The binder covered a largely helical surface of a bacterial PadR N-terminal domain-containing transcription regulator, where an acidic patch adjoined a stretch of small and aromatic residues. All structures and outcomes described here were computed, so they are predictions of binding and not measurements.

The target sequence was: MCYCHKGHHFHHSKEGCPGFRMEKFIQPCMLLLLYERPAHGYELMERLAQLGFVGHIDPGAVYRNLRKMEEDGLVKSEWESGESGPAKRRYVLTPEGEEAIHGWAVHVRYQMERLKAFLDKYEEFFKDGGNKKTD

The starting design, an 84-residue minibinder, was: QSATQRVALIFLATGNPDVGLRALLEMQRIARERLRRLLFRSRELGEDVAAEIRAARARIRDHAVVIRLARPLVRRWRRRQRRQ

The two are predicted to dock like this:
């Protein structure tokens, strides 16, 4: 299912790999981190890893989502000039980006409730309510 | 065109359109609350936030447009779910 053949090609990079695909949560997580404080792209990548998305976050996806969010008006970037250092792009939320966080919270909460419903059923079916135990 | 419209398309195209509409309504509620706070800062605190007020009103108009367009899409989706 998951295999890599040649250095030039990968037939399937995620086939048969464990874990969940976290790409769908990258954008809302970045919006939350930028709400906490503005950040450069490399800083965001480190902060995303600290949220427990390690191993499933493609660094290229982070920069693609920053570009898309800027195109969509959810963030904007500013050049941050230093007296002796090179300029770096610093990202900040727009008012639209802040509003979008609240919309994402509705969506994320709904998904969490669905997962919880599954676990509640699982625990209902597999707690010590089935057959008698010999101990 | 707007950030609100782009986000709305994502929410409505992904999974449950009823939840997407709820997300859009929450964004609208927050936008109105932020406008209310700007108006308080202007009237009661004397702050010069006229540009921010104009921008907030524009976002609220964008929310109204998006929600108006989303409702028939959600109704059509609901009808198909009842049949299934």
């Amino acid at each position: 299912m998951c295999y890599c053949h040649k250095g030039h090609h990968f037939h399937h990079s995620k086939e048969g790999c464990p874990g969940f695909r976290m790409e769908k949560f990258i954008q809302p997580c970045m919006l939350l981190l930028l709400y906490e404080r503005p950040a450069h792209g490399y800083e965001l990548m480190e902060r995303l890893a600290q949220l427990g998305f390690v191993g499933h976050i493609d660094p290229g996806a982070v920069y693609r989502n920053l570009r898309k969010m800027e195109e969509d008006g959810l963030v904007k970037s500013e050049w941050e000039s230093g007296e002796s250092g090179p300029a770096k792009r610093r990202y900040v939320l727009t008012p639209e980006g802040e509003e979008a966080i609240h919309g994402w919270a509705v969506h994320v909460r709904y998904q969490m409730e669905r997962l919880k419903a599954f676990l509640d059923k699982y625990e209902e079916f597999f707690k010590d309510g089935g057959n008698k135990k010999t101990d | 065109q707007s950030a609100t419209q782009r986000v709305a398309l994502i929410f409505l195209a992904t999974g449950n359109p009823d939840v997407g509409l709820r997300a859009l309504l929450e964004m609208q509620r927050i936008a109105r609350e932020r406008l209310r706070r700007l108006l308080f800062r202007s009237r009661e605190l004397g702050e010069d936030v006229a540009a921010e007020i104009r921008a907030a009103r524009a976002r609220i108009r964008d929310h109204a447009v998006v929600i108006r367009l989303a409702r028939p899409l959600v109704r059509r989706w609901r009808r198909r779910q009842r049949r299934q």

The binder's first helix reached from target D72 to W104, its second ran along the target helix from E98 to Y110, and its third met target P95, E96 and E99. Each mutation was made in the binder, on the best design so far, and judged against that design.

M27E, in the second helix, made the modelled interaction far weaker. The methionine had rested against target E99, A100 and G103, and the mutant could not be placed reliably. A carboxylate was probably costly to bury here, particularly beside an acidic residue.

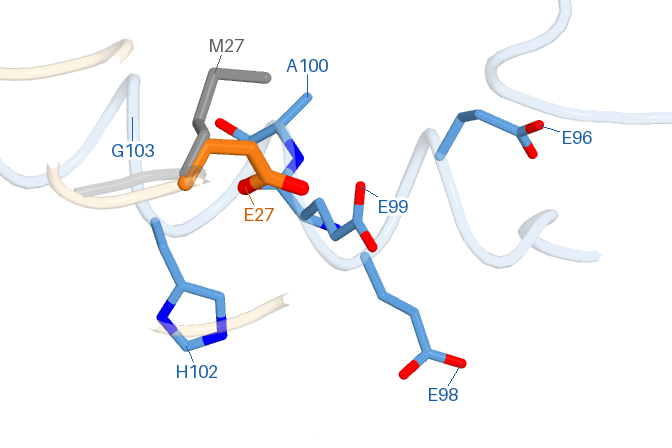
M27E laid onto the earlier pose near target E99, A100 and G103, with the old side chain gray, the new one orange and target residues blue. Only one of the repeated predictions is pictured each time, with dashes for its possible hydrogen bonds; only those that persist from model to model count as bonds in the text.

R59M, in the third helix, lowered predicted affinity. Methionine preserved the packing against target P95, E96 and E99 but could not form the salt bridge to E99, suggesting that the arginine contributed more than bulk.

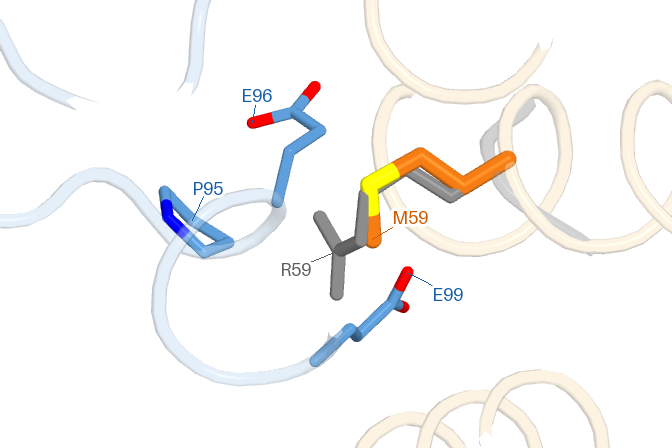
R59M beside target P95, E96 and E99.

F11Y, in the first helix, was predicted to be damaging. The ring still lay against target G103 and W104, and the tyrosine made hydrogen bonds to W104 and the A100 backbone. However, binder M27 lost contact with target E99 and A100, so accommodating the hydroxyl may have cost more than those bonds returned.

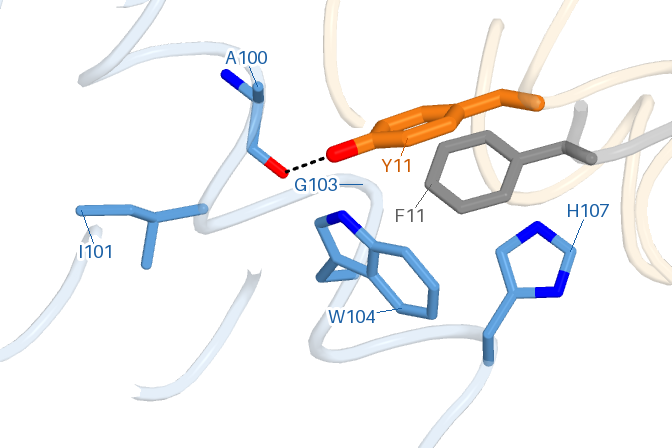
F11Y among target A100, G103, W104 and H107.

A3H left predicted affinity about level. Near the start of the first helix, alanine had touched target G73 and E96, whereas histidine met D72 and G73 and hydrogen-bonded to the E71 backbone. Small packing losses at binder R6 and M27 may have offset the gain.

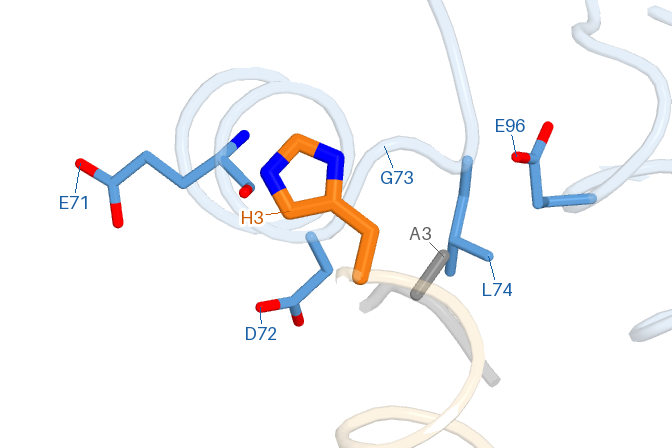
A3H near target E71, D72, G73 and E96.

N16H, in the loop after the first helix, was predicted to be tolerated. A hydrogen bond to target Y110 gave way to packing against the same tyrosine, apparently an even exchange.

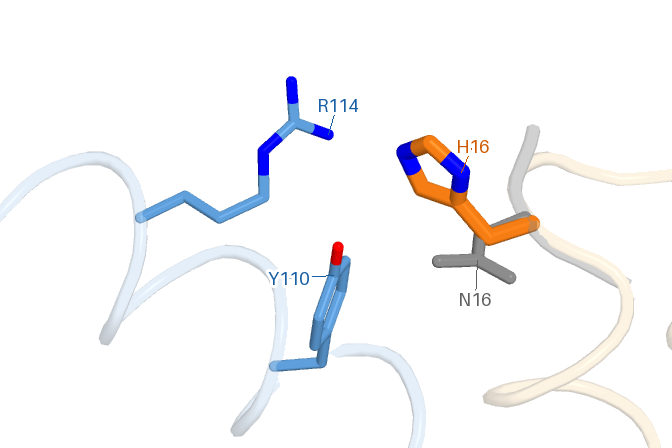
N16H with target Y110 and R114.

With R59K, the modelled interaction weakened. Lysine formed salt bridges with both target E96 and E99, but gave up the arginine's packing against P95 and E96. Taken with R59M, this suggested that the site favored charge and broad packing together, as arginine's flat guanidinium group can provide.

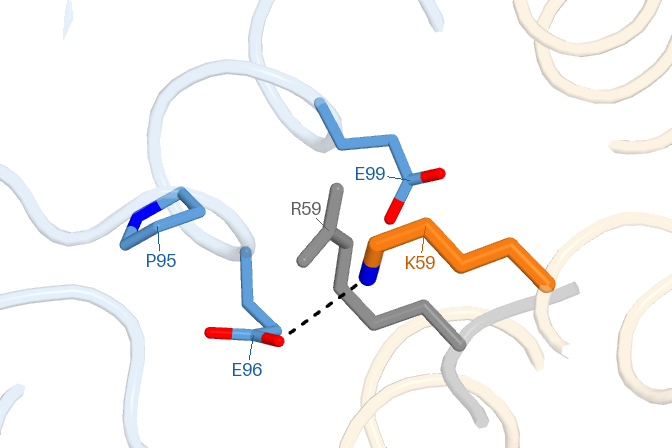
R59K beside target P95, E96 and E99.

A31T, in the second helix, reduced predicted affinity. Alanine had only grazed target E99, while threonine packed against it and formed a hydrogen bond. Binder H63 lost its own hydrogen bond to that glutamate, so the new contact may have displaced a more useful one.

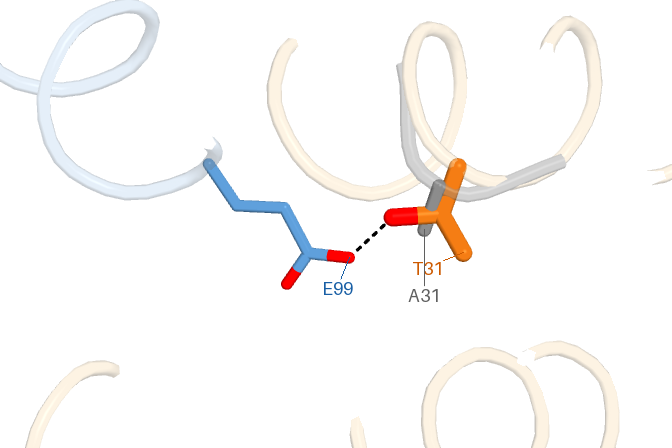
A31T next to target E99.

A23F weakened the modelled interaction. This second-helix alanine had fitted against target G103 and V106. Phenylalanine met G103 and W104 instead, and the binder shifted, losing contacts made by its A3 and R6. The helices probably approached too closely here to admit a ring without moving.

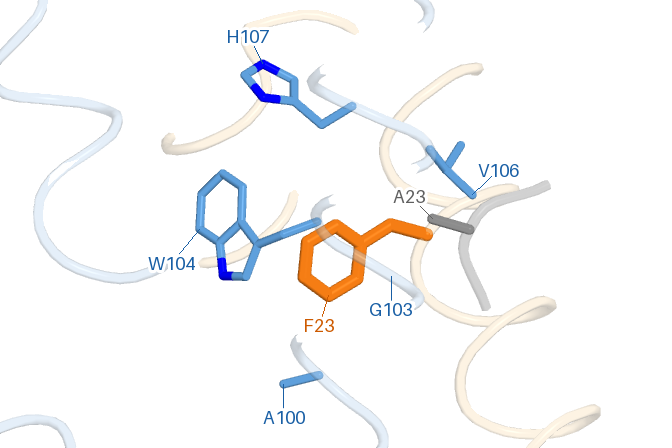
A23F among target G103, W104 and V106.

A31R made little difference to predicted affinity. Arginine turned a marginal contact with target E99 into a salt bridge, but binder A3, R6 and E26 each lost some packing. As with threonine, closer contact with the glutamate brought no net benefit.

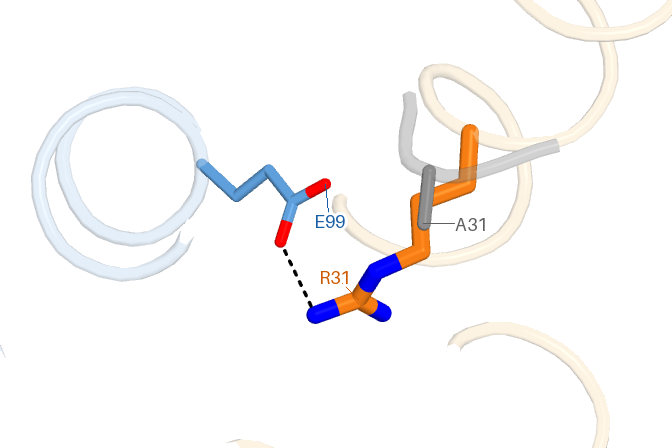
A31R next to target E99.

E52D was predicted to be neutral. Neither side chain at this third-helix position held a stable contact with the target, and the charge was conserved.

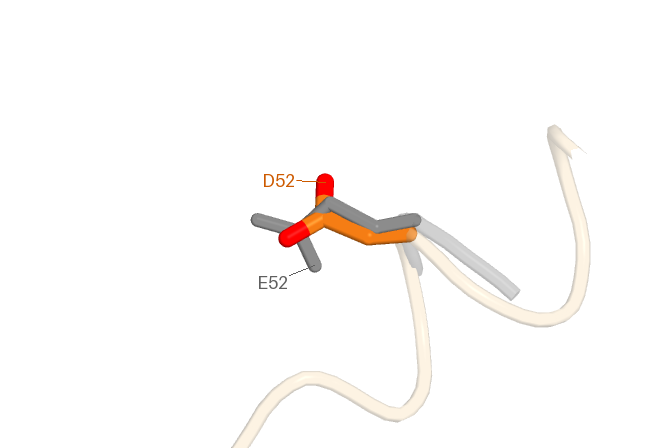
E52D, with no target residue close enough to be drawn.

I10Q, in the first helix, raised predicted affinity and was carried forward, replacing the start as the best design so far. Isoleucine had brushed target W104, whereas glutamine lightly touched K68 and D72. Binder A3 and V7 gained packing against target D72, although A3 and R6 lost earlier contacts. An amide may suit these charged neighbors better, but such faint contacts did not establish the cause.

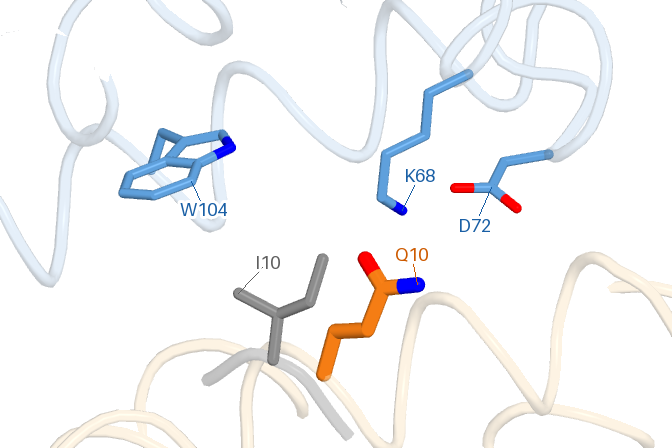
I10Q with target K68, D72 and W104.

N16P strengthened the modelled interaction, making I10Q/N16P the best design so far. Proline exchanged the hydrogen bond to target Y110 for packing against it. Histidine had made a similar exchange without benefit, so the gain may have come from the fit of the proline ring or from its stiffening of the loop.

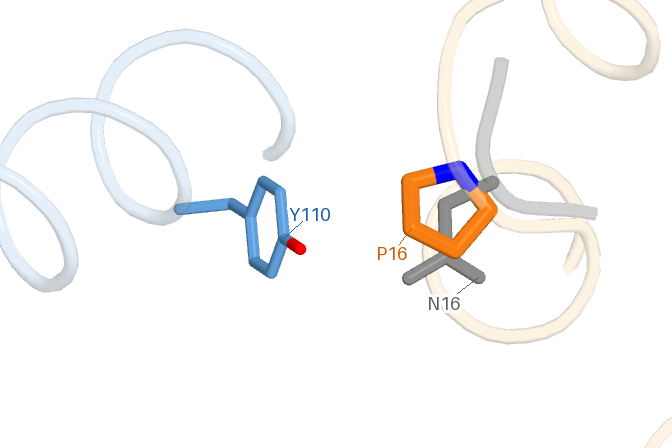
N16P against target Y110.

G20N left the modelled interaction essentially unchanged. Early in the second helix, glycine had scarcely reached target H107, and asparagine formed a hydrogen bond to it. Meanwhile the first helix traded several contacts, including loss of the salt bridge from binder R6 to target D72, which may have cancelled any advantage.

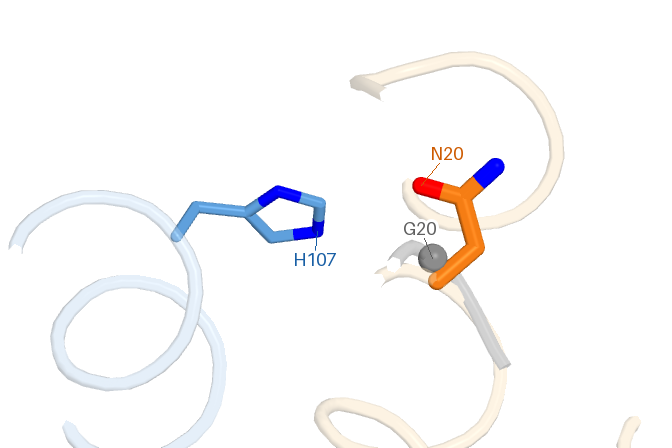
G20N beside target H107.

R6K, in the first helix, was tolerated in the prediction. The salt bridge to target D72 disappeared and lysine found no lasting partner, implying that this ion pair contributed little.

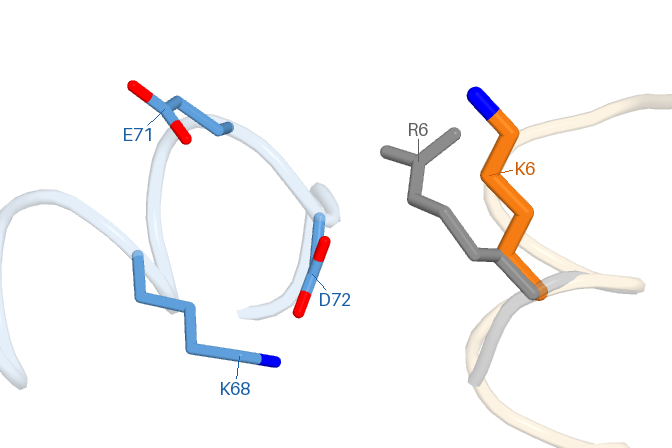
R6K near target K68, E71 and D72.

With A23Y, predicted affinity fell sharply. Tyrosine kept contact with target V106 and hydrogen-bonded to H107, but lost the alanine's contact with G103. Binder F11 also lost its backbone hydrogen bond to target H107. Both aromatic replacements thus pointed to a shortage of room at binder position 23.

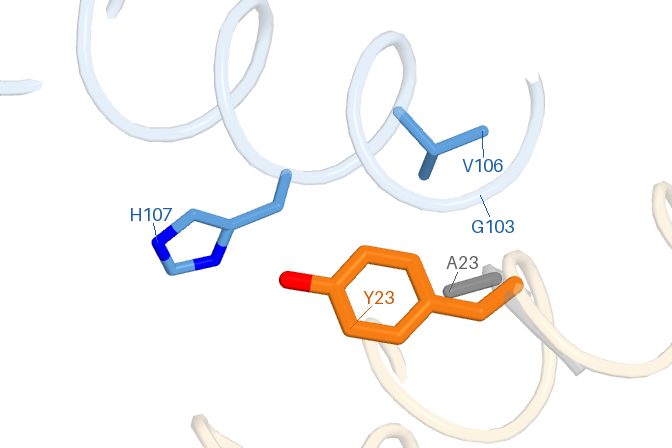
A23Y among target G103, V106 and H107.

R34F, late in the second helix, had little effect on predicted affinity. Arginine had touched target P95 and formed a salt bridge with E98, while phenylalanine lay across P95, E98 and E99. The wider packing plausibly compensated for the missing ion pair.

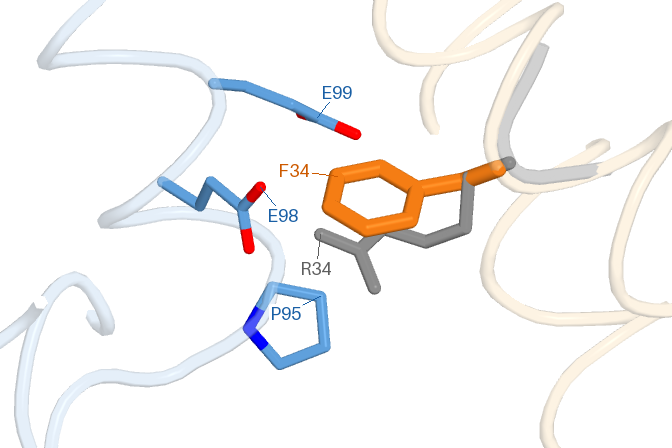
R34F beside target P95, E98 and E99.

F11D made the modelled interaction weaker. In the best design so far, phenylalanine nestled against target A100, G103, W104 and H107, whereas aspartate offered only a hydrogen bond to H107. Binder T14 also lost its backbone hydrogen bond to that histidine. A short, charged side chain seemed a poor substitute on this largely nonpolar patch.

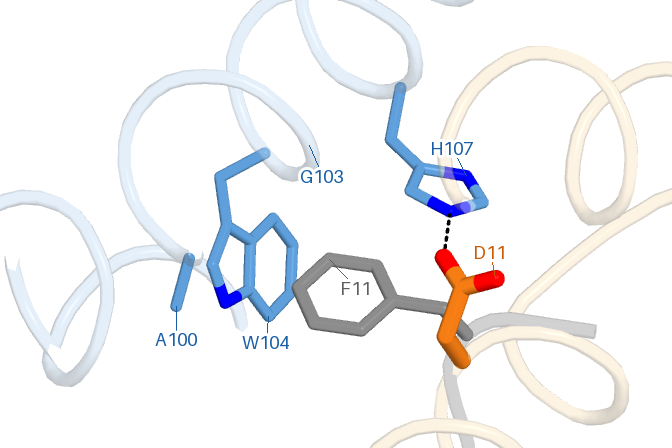
F11D among target A100, G103, W104 and H107.

After R68E, predicted affinity stayed about the same. Neither residue at this third-helix position engaged the target consistently, which probably explained why even a charge reversal was accommodated.

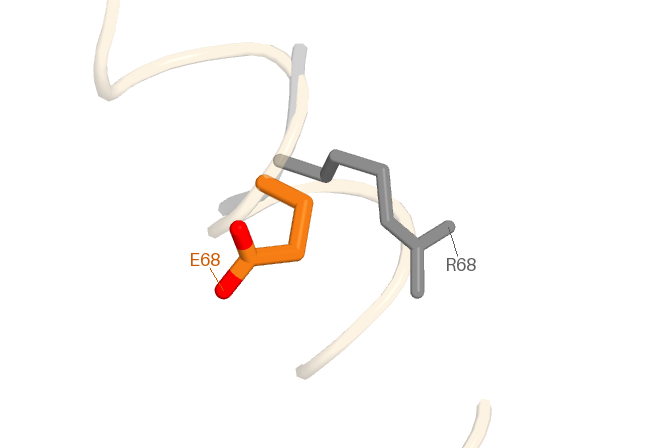
R68E, with no target residue near enough to be shown.

I30N, in the second helix, was predicted to be tolerated. Isoleucine had leaned on target E99 and H102. Asparagine kept only the H102 contact but added a hydrogen bond to it, apparently enough to balance the reduced packing.

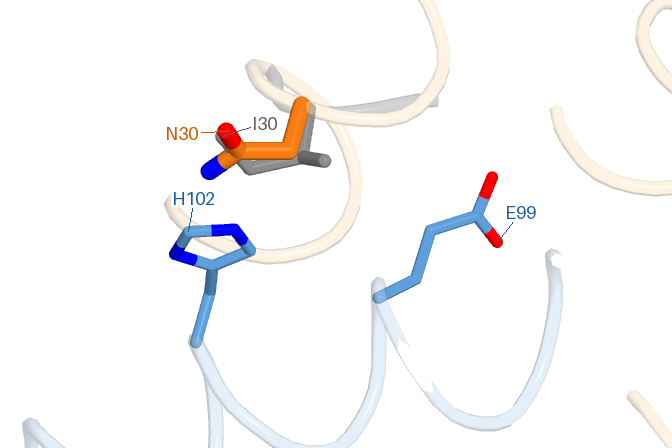
I30N with target E99 and H102.

The best design overall was I10Q/N16P, with a modelled interaction far stronger than that of the start. Its sequence was: QSATQRVALQFLATGPPDVGLRALLEMQRIARERLRRLLFRSRELGEDVAAEIRAARARIRDHAVVIRLARPLVRRWRRRQRRQ

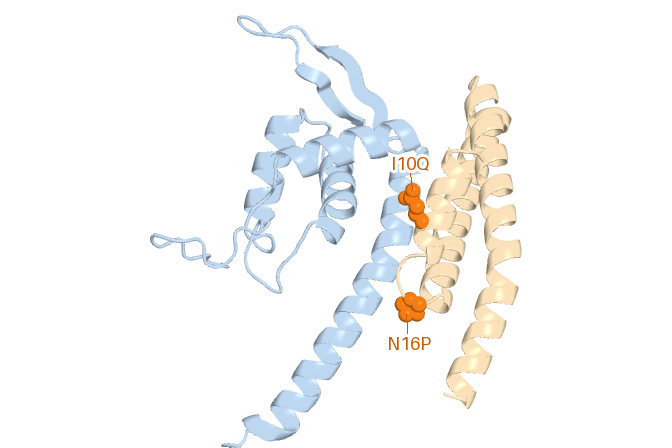
The final complex, with the target pale blue, the binder pale orange and the I10Q/N16P side chains as orange spheres.

Overall, the predictions favored a close, nonpolar fit around target G103, with phenylalanine at binder position 11, a small alanine at 23 and methionine at 27. They also favored arginine at binder position 59, combining packing with a salt bridge to target E99, a polar glutamine at 10 near target K68 and D72, and proline at 16 against target Y110. Binder positions 3, 6, 20, 30 and 34 each accepted the one alternative tried, as did 52 and 68 away from the interface. The changes to avoid in the binder were, above all, glutamate at 27 and aromatic bulk at 23, followed by added polarity at 11, methionine or lysine at 59 and threonine at 31. An extra hydrogen bond or salt bridge was not by itself enough to raise predicted affinity on this surface.